# Interface mutations in a nanobody designed against a CASTOR ACT domain-containing protein

The target was a CASTOR ACT domain-containing protein from Sutterellaceae.

Target sequence: MTNALKIETFPYYFAIAKIRNPASINWKSPFVFVGKTDDELSLVALESEGPSDAYPVDRGYRMMRVAGTLDMSLTGILARISKVLADEEIPIFAVSTYNTDYILVKSHTFRNAIQALSRAGYLVSNEIS

Starting nanobody, numbered sequentially along the chain: QVQLAETGGGLVQPGGARTLSCAASESSFRFFEMGWYRQAPGKPRELVAEITINGGTYYGDSLKGRFTISRDNAANTVNLQMNNLAPEDTALYYCNAYGFGESRSEDYWGQGTQVTVSS

This is the structural model for those sequences.
């Protein structure tokens, strides 16, 4: 277990939504993920900060993050985490950023996810700040 | 080792209100995510409400805004205010404490308190 990969969790609830007006996004939030494609404007945000024009909205997510900044030459980190969760039949919503990977799961699967990741050797912690 | 003790159950008339309370024996209570679950006979246990270490709340879909969870870290208690109770709310209500860190997690349950809503 020495030097095991760390996974951070946060004591917040998140929502995943489609939105129509990008001006309603709260860019001062510590967590804003936006996917703009030819088909949609998608937002992942704190459930308490969801814009009123969002439709549809999928609420009740918990978020995990691979701690630190991942070396671009590393392979399979998200794939291995996703496999652990898939073997427990836990649906995920994954977002990769420049620094690292984020994984969202429904709140009712969160404890099973923590247990599965811990059994697989990940160090999982609850972050406040 | 955390011990959880639920109080506040009993018989309630339809449309009535009741507050459940859960007292925890552990001074590290503030580091536990707390929750209320319920189980009616012949049904699986279901989430009623949960509250995170920083006070974020989430409610089961079937509650229609009738229930409110709160915590008092100084008193080591978590409460569930239940309003407009109906016969479908009849169940054994369990307090839960969930803590995790590094490579371990802790999951504690109370013995449960019965809420019965008469017709």
């Amino acid at each position: 277990m020495t030097n095991a990969l760390k996974i951070e969790t946060f004591p917040y609830y998140f929502a995943i939504a489609k939105i129509r007006n990008p001006a309603s996004i709260n860019w001062k939030s510590p967590f804003v993920f936006v996917g703009k494609t030819d088909d949609e404007l998608s937002l992942v945000a704190l459930e308490s900060e969801g814009p009123s024009d969002a439709y549809p909205v999928d609420r009740g997510y918990r978020m995990m993050r691979v701690a630190g900044t991942l070396d671009m030459s590393l392979t399979g980190i998200l794939a291995r985490i996703s496999k652990v969760l898939a073997d427990e039949e836990i649906p995920i919503f994954a977002v990769s950023t420049y620094n690292t990977d984020y994984i969202l799961v429904k709140s009712h699967t969160f404890r099973n996810a923590i247990q599965a990741l811990s059994r697989a050797g990940y160090l999982v912690s609850n972050e406040i700040s | 080792q955390v011990q959880l003790a639920e109080t506040g159950g009993g018989l309630v008339q339809p449309g009535g209100a009741r507050t459940l309370s859960c007292a925890a024996s552990e001074s590290s209570f503030r580091f536990f995510e707390m929750g209320w679950y319920r189980q009616a006979p012949g049904k699986p246990r279901e989430l009623v409400a949960e509250i995170t270490i920083n006070g974020g709340t989430y409610y089961g879909d079937s509650l229609k805004g009738r229930f409110t969870i709160s915590r008092d870290n100084a008193a080591n208690t978590v409460n569930l205010q239940m309003n407009n109770l109906a016969p479908e709310d009849t169940a054994l209500y369990y307090c839960n404490a969930y803590g995790f860190g590094e490579s371990r997690s802790e999951d504690y349950w109370g013995q449960g308190t019965q809420v019965t809503v008469s017709s």

All structures and changes in binding described here were predicted by computation, and none was measured in the laboratory.

## Design 1: N54K

Asn54, in the binder's CDR2 loop, rested against Pro11 and Tyr12 in a target loop. Its mutation to lysine was predicted to be harmless but brought no gain, so the starting design remained the incumbent. Lys54 kept both contacts and also reached target Ile128. The site appeared to accept a long, flexible, charged side chain without rewarding the extra reach.

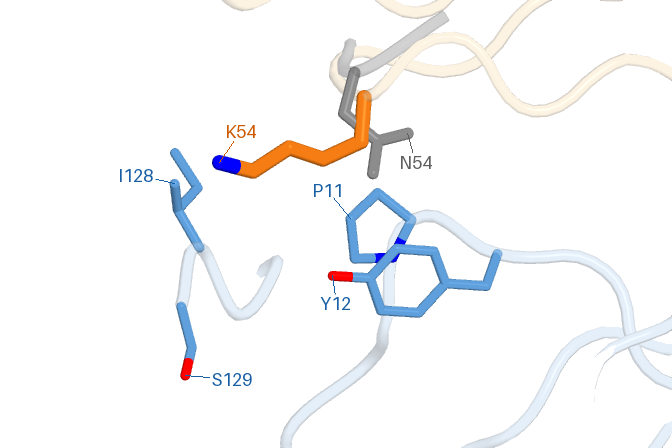
N54K near target Pro11, Tyr12 and Ile128, with the old side chain in gray, the new one in orange and target residues in blue. Throughout, dashed lines are the polar contacts of just the one model drawn; the description keeps to bonds found in a majority of the models.

## Design 2: G56A

Binder Gly56, also in CDR2, only grazed target Tyr13. With alanine there, the design ranked better and became the incumbent. The added methyl group packed against Tyr13, probably filling a small space beside the ring, and alanine may also have made the loop less flexible.

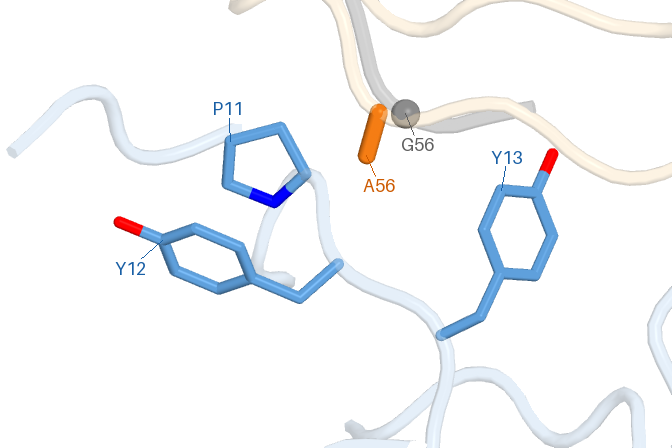
G56A beside target Pro11, Tyr12 and Tyr13.

## Design 3: N96Q

Asn96, in the binder's CDR3, formed a hydrogen bond with Arg111 on a target helix. Lengthening it to glutamine was expected to reduce affinity, and the mutation was dropped. Gln96 still bonded to Arg111, so the contacts did not explain the loss. The longer side chain may have made the same bond with more strain.

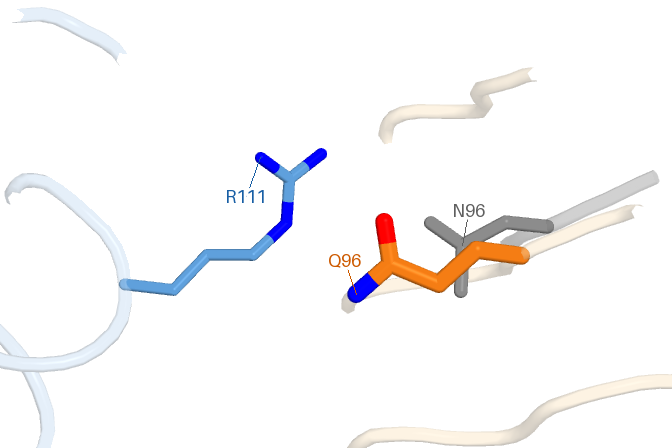
N96Q beside target Arg111.

## Design 4: Y98W

Binder Tyr98, which lay against target Arg111, was enlarged to tryptophan. The design scored about level with the incumbent and was not adopted. Trp98 spread over target Phe110, Arg111 and Ile114, and binder Ser105 gained a hydrogen bond to target Gln115. The helix seemed to have room for a larger aromatic ring, although the additional contacts brought no predicted advantage.

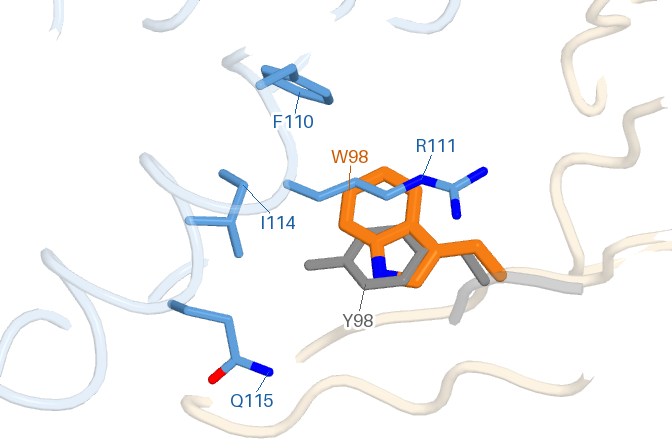
Y98W with target Phe110, Arg111, Ile114 and Gln115.

## Design 5: Y58G

This mutation removed the side chain of binder Tyr58, which had packed against target Tyr13 and Gly60. It was predicted to be harmful, and tyrosine was retained. Gly58 made only marginal contact with Tyr13. Lost packing was the likely cause, perhaps compounded by a looser backbone.

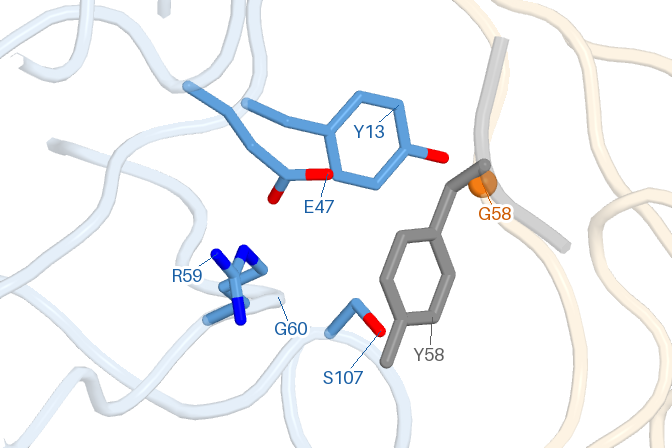
Y58G with target residues including Tyr13, Gly60 and Ser107.

## Design 6: N54T, N96Y and R104Y

In the incumbent, Asn54 touched target Pro11, Asn96 bonded to target Arg111, and Arg104 had no stable partner on the target. Mutating the first to threonine and the others to tyrosine gave a design that ranked far worse and was discarded.

Thr54 bonded to the Pro11 backbone and packed against target Pro11 and Tyr12. Tyr96 both bonded to and lay against Arg111, while Tyr104 remained unengaged. These contacts did not account for the decline. Crowding at position 96 would be consistent with N96Q, but no mutation here was tested alone.

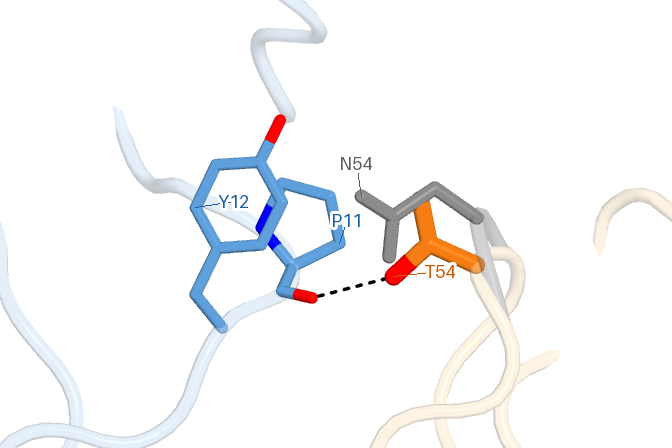
N54T beside target Pro11 and Tyr12.

## Design 7: N54F

Binder Asn54, in contact with target Pro11, was next changed to phenylalanine. The design scored far below the incumbent and was rejected. It could not be placed on the target with confidence, leaving no new contacts to interpret. Since lysine had been tolerated, the difficulty may have been the broad, rigid ring more than side-chain length.

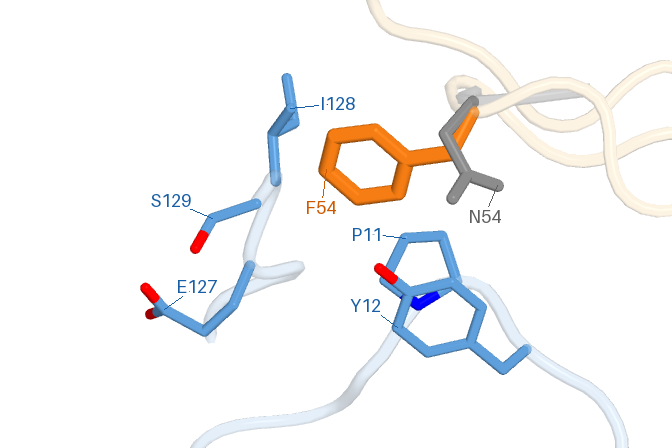
N54F laid onto the earlier design's pose, near target Pro11, Tyr12 and Ile128.

## Design 8: E33S and F100T

Glu33, in the binder's CDR1, formed a salt bridge with target Arg62 and a hydrogen bond with target Asn126. Phe100, in CDR3, sat among target Thr9, Phe110, Ile114, Val124 and Asn126. Replacing them with serine and threonine, respectively, was expected to reduce affinity sharply, and neither mutation was kept.

No reliable binding pose emerged. The pair removed both a complementary charge and much of the side chain covering a largely hydrophobic patch, and either loss could have been responsible.

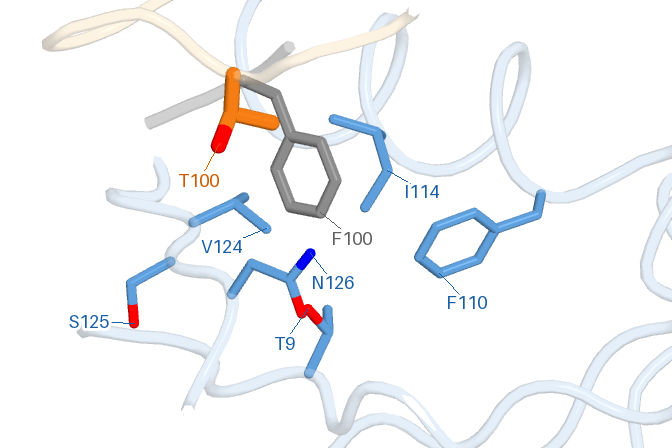
F100T laid onto the earlier design's pose, among target Thr9, Phe110, Ile114 and Val124.

## Design 9: F100W and D107L

Binder Phe100 occupied that same patch, and binder Asp107 formed a salt bridge with target Arg111. With tryptophan at 100 and leucine at 107, the design ranked far worse, leaving the incumbent in place.

The binder shifted. Trp100 lay against target Asn126 and Ile128, Leu107 merely packed against Arg111, and binder Glu33 and Tyr37 now engaged that arginine while Tyr98 lost it. Hydrogen bonds from binder Thr52 and Glu102 to the target backbone also disappeared. Tryptophan may have been too large for the patch, but its effect could not be separated from the loss of the aspartate's charge.

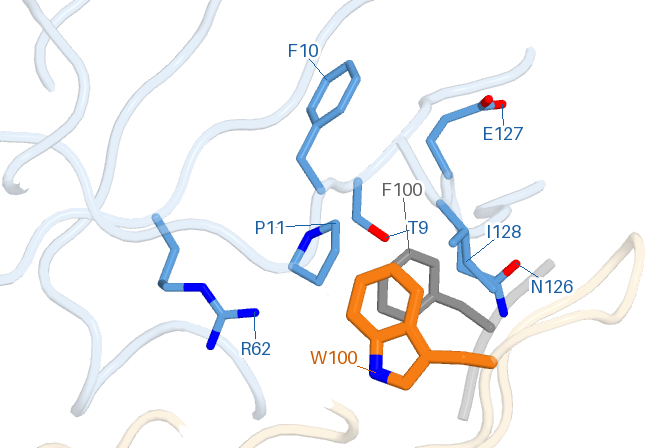
F100W with the old binder laid onto the new pose, near target Pro11, Asn126 and Ile128.

## Design 10: I53N, Y98D and E102W

Binder Ile53 touched target Pro11 and Ile128, Tyr98 lay against target Arg111, and Glu102 shared a backbone-to-backbone hydrogen bond with target Val124. Their joint mutation to asparagine, aspartate and tryptophan was predicted to be very harmful and was not carried forward. The modelled complex was too uncertain to assign contacts. Exchanging packing side chains for small polar ones was a plausible cause, as was the added bulk at 102.

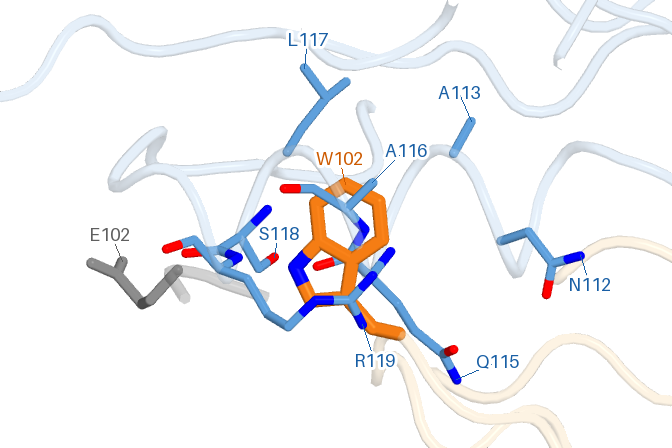
E102W laid onto the earlier design's pose, with target residues including Gln115, Ser118 and Arg119.

## Design 11: Y58L, F100I and S103H

Binder Tyr58 contacted target Tyr13 and Gly60, Phe100 covered the patch around target Phe110, Ile114 and Val124, and Ser103 brushed target Leu123. Leucine, isoleucine and histidine at these positions were together expected to enhance affinity, and this design became the incumbent.

Leu58 preserved the Tyr13 packing that glycine had lost. Ile100 contacted target Phe110, Ile114, Val124 and Ser125, while His103 still only brushed Leu123. Binder Glu50 gained a hydrogen bond to target Ser107. Substantial aliphatic side chains thus appeared sufficient at 58 and 100, although the gain could not be credited to any one mutation.

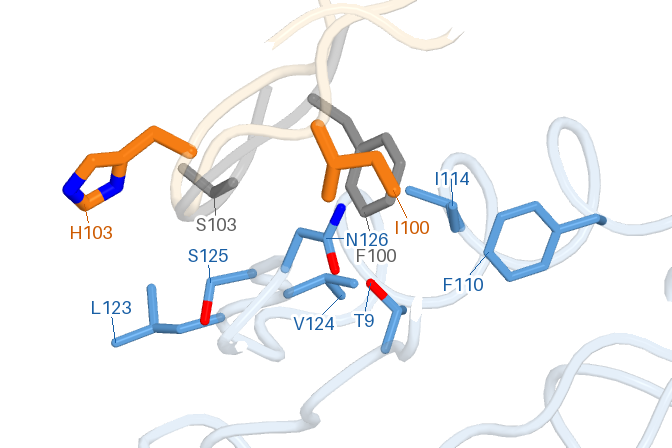
F100I and S103H with target Phe110, Ile114, Leu123 and Val124.

## Design 12: E50P and T52V

Binder Glu50 formed hydrogen bonds with target Tyr13 and Ser107. Binder Thr52 bonded to the backbone of target Pro11 and packed against Pro11 and Tyr13. A design with proline at 50 and valine at 52 scored far below the incumbent and was set aside.

Its position on the target was unresolved. Neither new side chain could form hydrogen bonds, and proline may also have distorted the strand leading into CDR2.

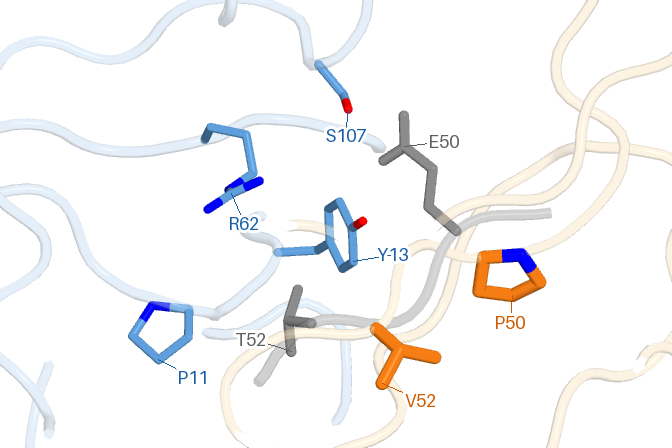
E50P and T52V laid onto the earlier design's pose, with target Pro11, Tyr13, Arg62 and Ser107.

## Design 13: N54K and G55S

Binder Asn54 rested on target Pro11 and Tyr12, whereas neighboring Gly55 made no lasting contact with the target. With lysine and serine in their places, the design ranked better and took over as the incumbent.

Lys54 kept the same partners, Ser55 remained unengaged, and binder Ile53 regained contact with target Ile128. Because N54K alone had been neutral, serine may have helped by shaping the loop. That earlier test used a different background, however, so the contribution of G55S was not isolated.

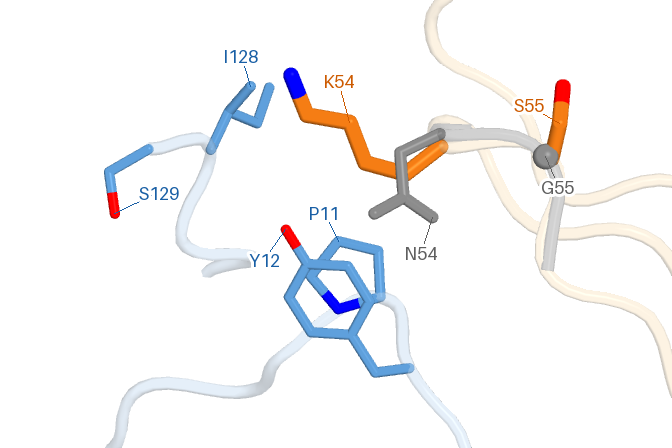
N54K and G55S near target Pro11, Tyr12 and Ile128.

## Design 14: Y98H and E102D

In the incumbent, Tyr98 packed against target Arg111 and Ile114, while Glu102 lay on target Leu123 and paired with the Val124 backbone. Mutation to histidine and aspartate, respectively, was expected to reduce affinity greatly, and the incumbent stood.

In a shifted pose, His98 touched only Arg111 and Asp102 had no stable contact. Binder Ile100 left target Phe110 and Ile114, and Asn96 lost its bond to Arg111. New packing of binder Leu58 on target Gly60 and of binder Asp107 on Arg111 apparently did not compensate. One or both smaller side chains may have unseated CDR3.

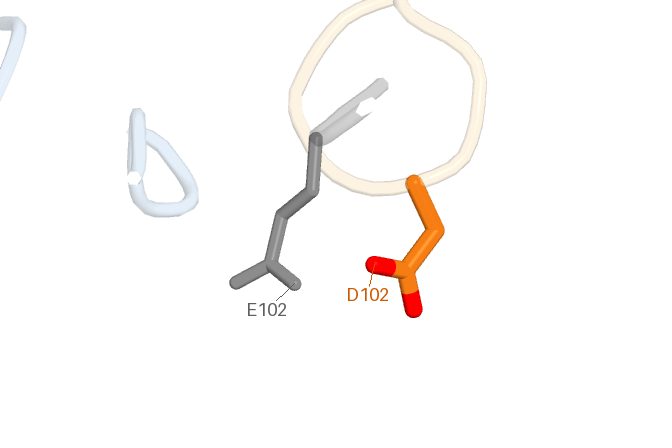
E102D with the old binder laid onto the new pose and no target residue near enough to be drawn.

## Design 15: Y98S

Binder Tyr98, lying across target Arg111 and Ile114, was changed to serine on its own. The mutation was predicted to be very harmful and was not retained. No dependable model of the complex resulted. Together with the tolerance of tryptophan, this suggested that position 98 needed a large ring against the helix, where an aromatic face can cover both arginine and aliphatic side chains.

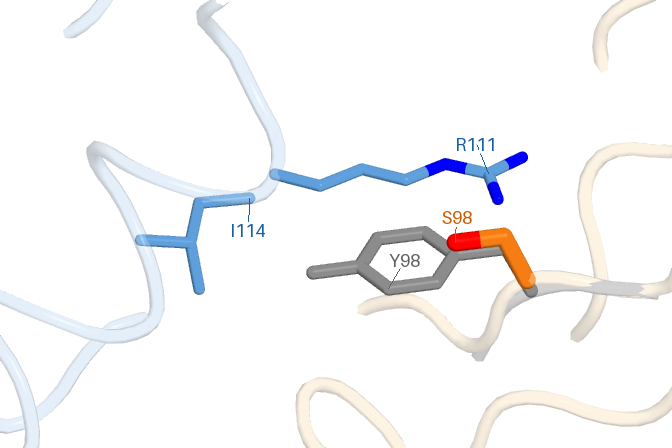
Y98S laid onto the earlier design's pose, beside target Arg111 and Ile114.

## Design 16: A56S, N96I and Y98V

Binder Ala56 touched target Tyr13, Asn96 bonded to target Arg111, and Tyr98 covered target Arg111 and Ile114. The design carrying serine, isoleucine and valine at these positions ranked far worse and was dropped.

Ser56 packed against target Tyr12 and bonded to the Tyr13 backbone, but Ile96 lacked a steady partner and Val98 reached only Arg111. As the binder moved, Ile100 lost target Phe110, Ile114 and Val124. Binder Arg104 took up contacts with the latter two, and Leu58 met target Gly60. The lost ring at 98 was a likely contributor, given Y98S, though the other mutations may have added to the effect.

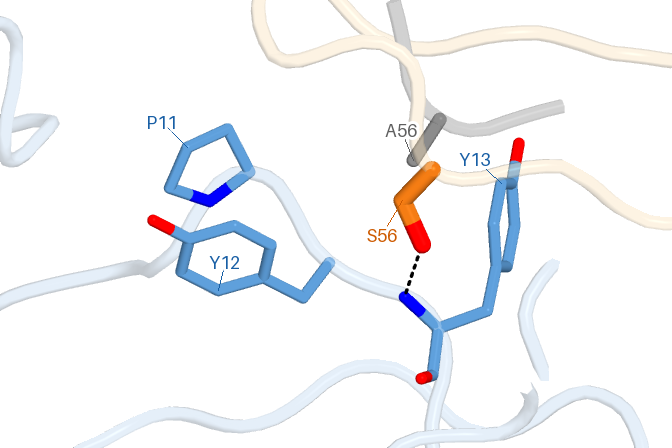
A56S beside target Pro11, Tyr12 and Tyr13.

## Design 17: I100R and G101L

Binder Ile100 sat among target Phe110, Ile114, Val124, Ser125 and Asn126, and Gly101 lightly touched Val124. With arginine at 100 and leucine at 101, the design scored far below the incumbent and was rejected.

Arg100 retained only Ile114, and Leu101 found no stable partner. Binder Tyr98 lost Ile114, and Glu102 lost its backbone bond to Val124. A charged group probably suited the hydrophobic patch poorly, and replacing glycine may also have prevented the loop from turning as before.

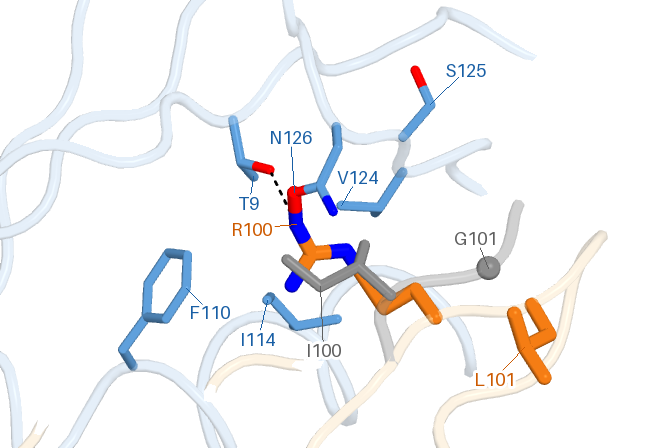
I100R and G101L with target residues including Phe110, Ile114 and Val124.

## The final design

Design 13 was the best overall and ranked far better than the starting nanobody, with a confidently predicted interface. It carried N54K, G55S, G56A, Y58L, F100I and S103H.

Final sequence: QVQLAETGGGLVQPGGARTLSCAASESSFRFFEMGWYRQAPGKPRELVAEITIKSATLYGDSLKGRFTISRDNAANTVNLQMNNLAPEDTALYYCNAYGIGEHRSEDYWGQGTQVTVSS

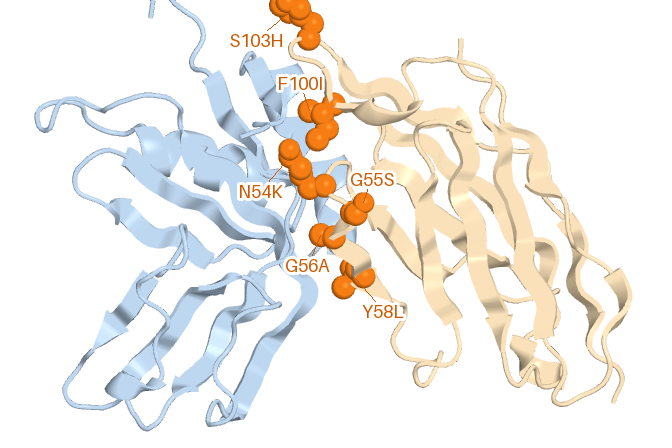
The whole final complex, with the target in pale blue, the binder in pale orange and side chains that differ from the start as orange spheres.

## What the predictions favored

Against the target loop from Pro11 to Tyr13, the predictions favored close packing by CDR2, supported by hydrogen bonds from binder Glu50 and Thr52. Binder Ile53, Ala56 and Leu58 supplied the nonpolar surface, and alanine at 56 was the only gain traced to a single mutation. Position 54 accepted asparagine or lysine.

Against the target helix and adjacent strand, they favored a large aromatic residue at binder position 98 and a hydrophobic one, isoleucine or phenylalanine, at 100, with the backbone of 102 paired to target Val124. Binder Glu33 and Asp107 complemented target Arg62 and Arg111, respectively, and the short amide of Asn96 also bonded to Arg111. The evidence for positions 33, 50, 52, 53, 100, 102 and 107 came only from contacts and combined mutations.

Single mutations argued against phenylalanine at binder position 54, glycine at 58, glutamine at 96 and serine at 98. Combined mutations suggested also avoiding threonine, tryptophan or arginine at 100, removal of the interface's acidic side chains, and changes that drew CDR3 off the patch formed by target Phe110, Ile114 and Val124.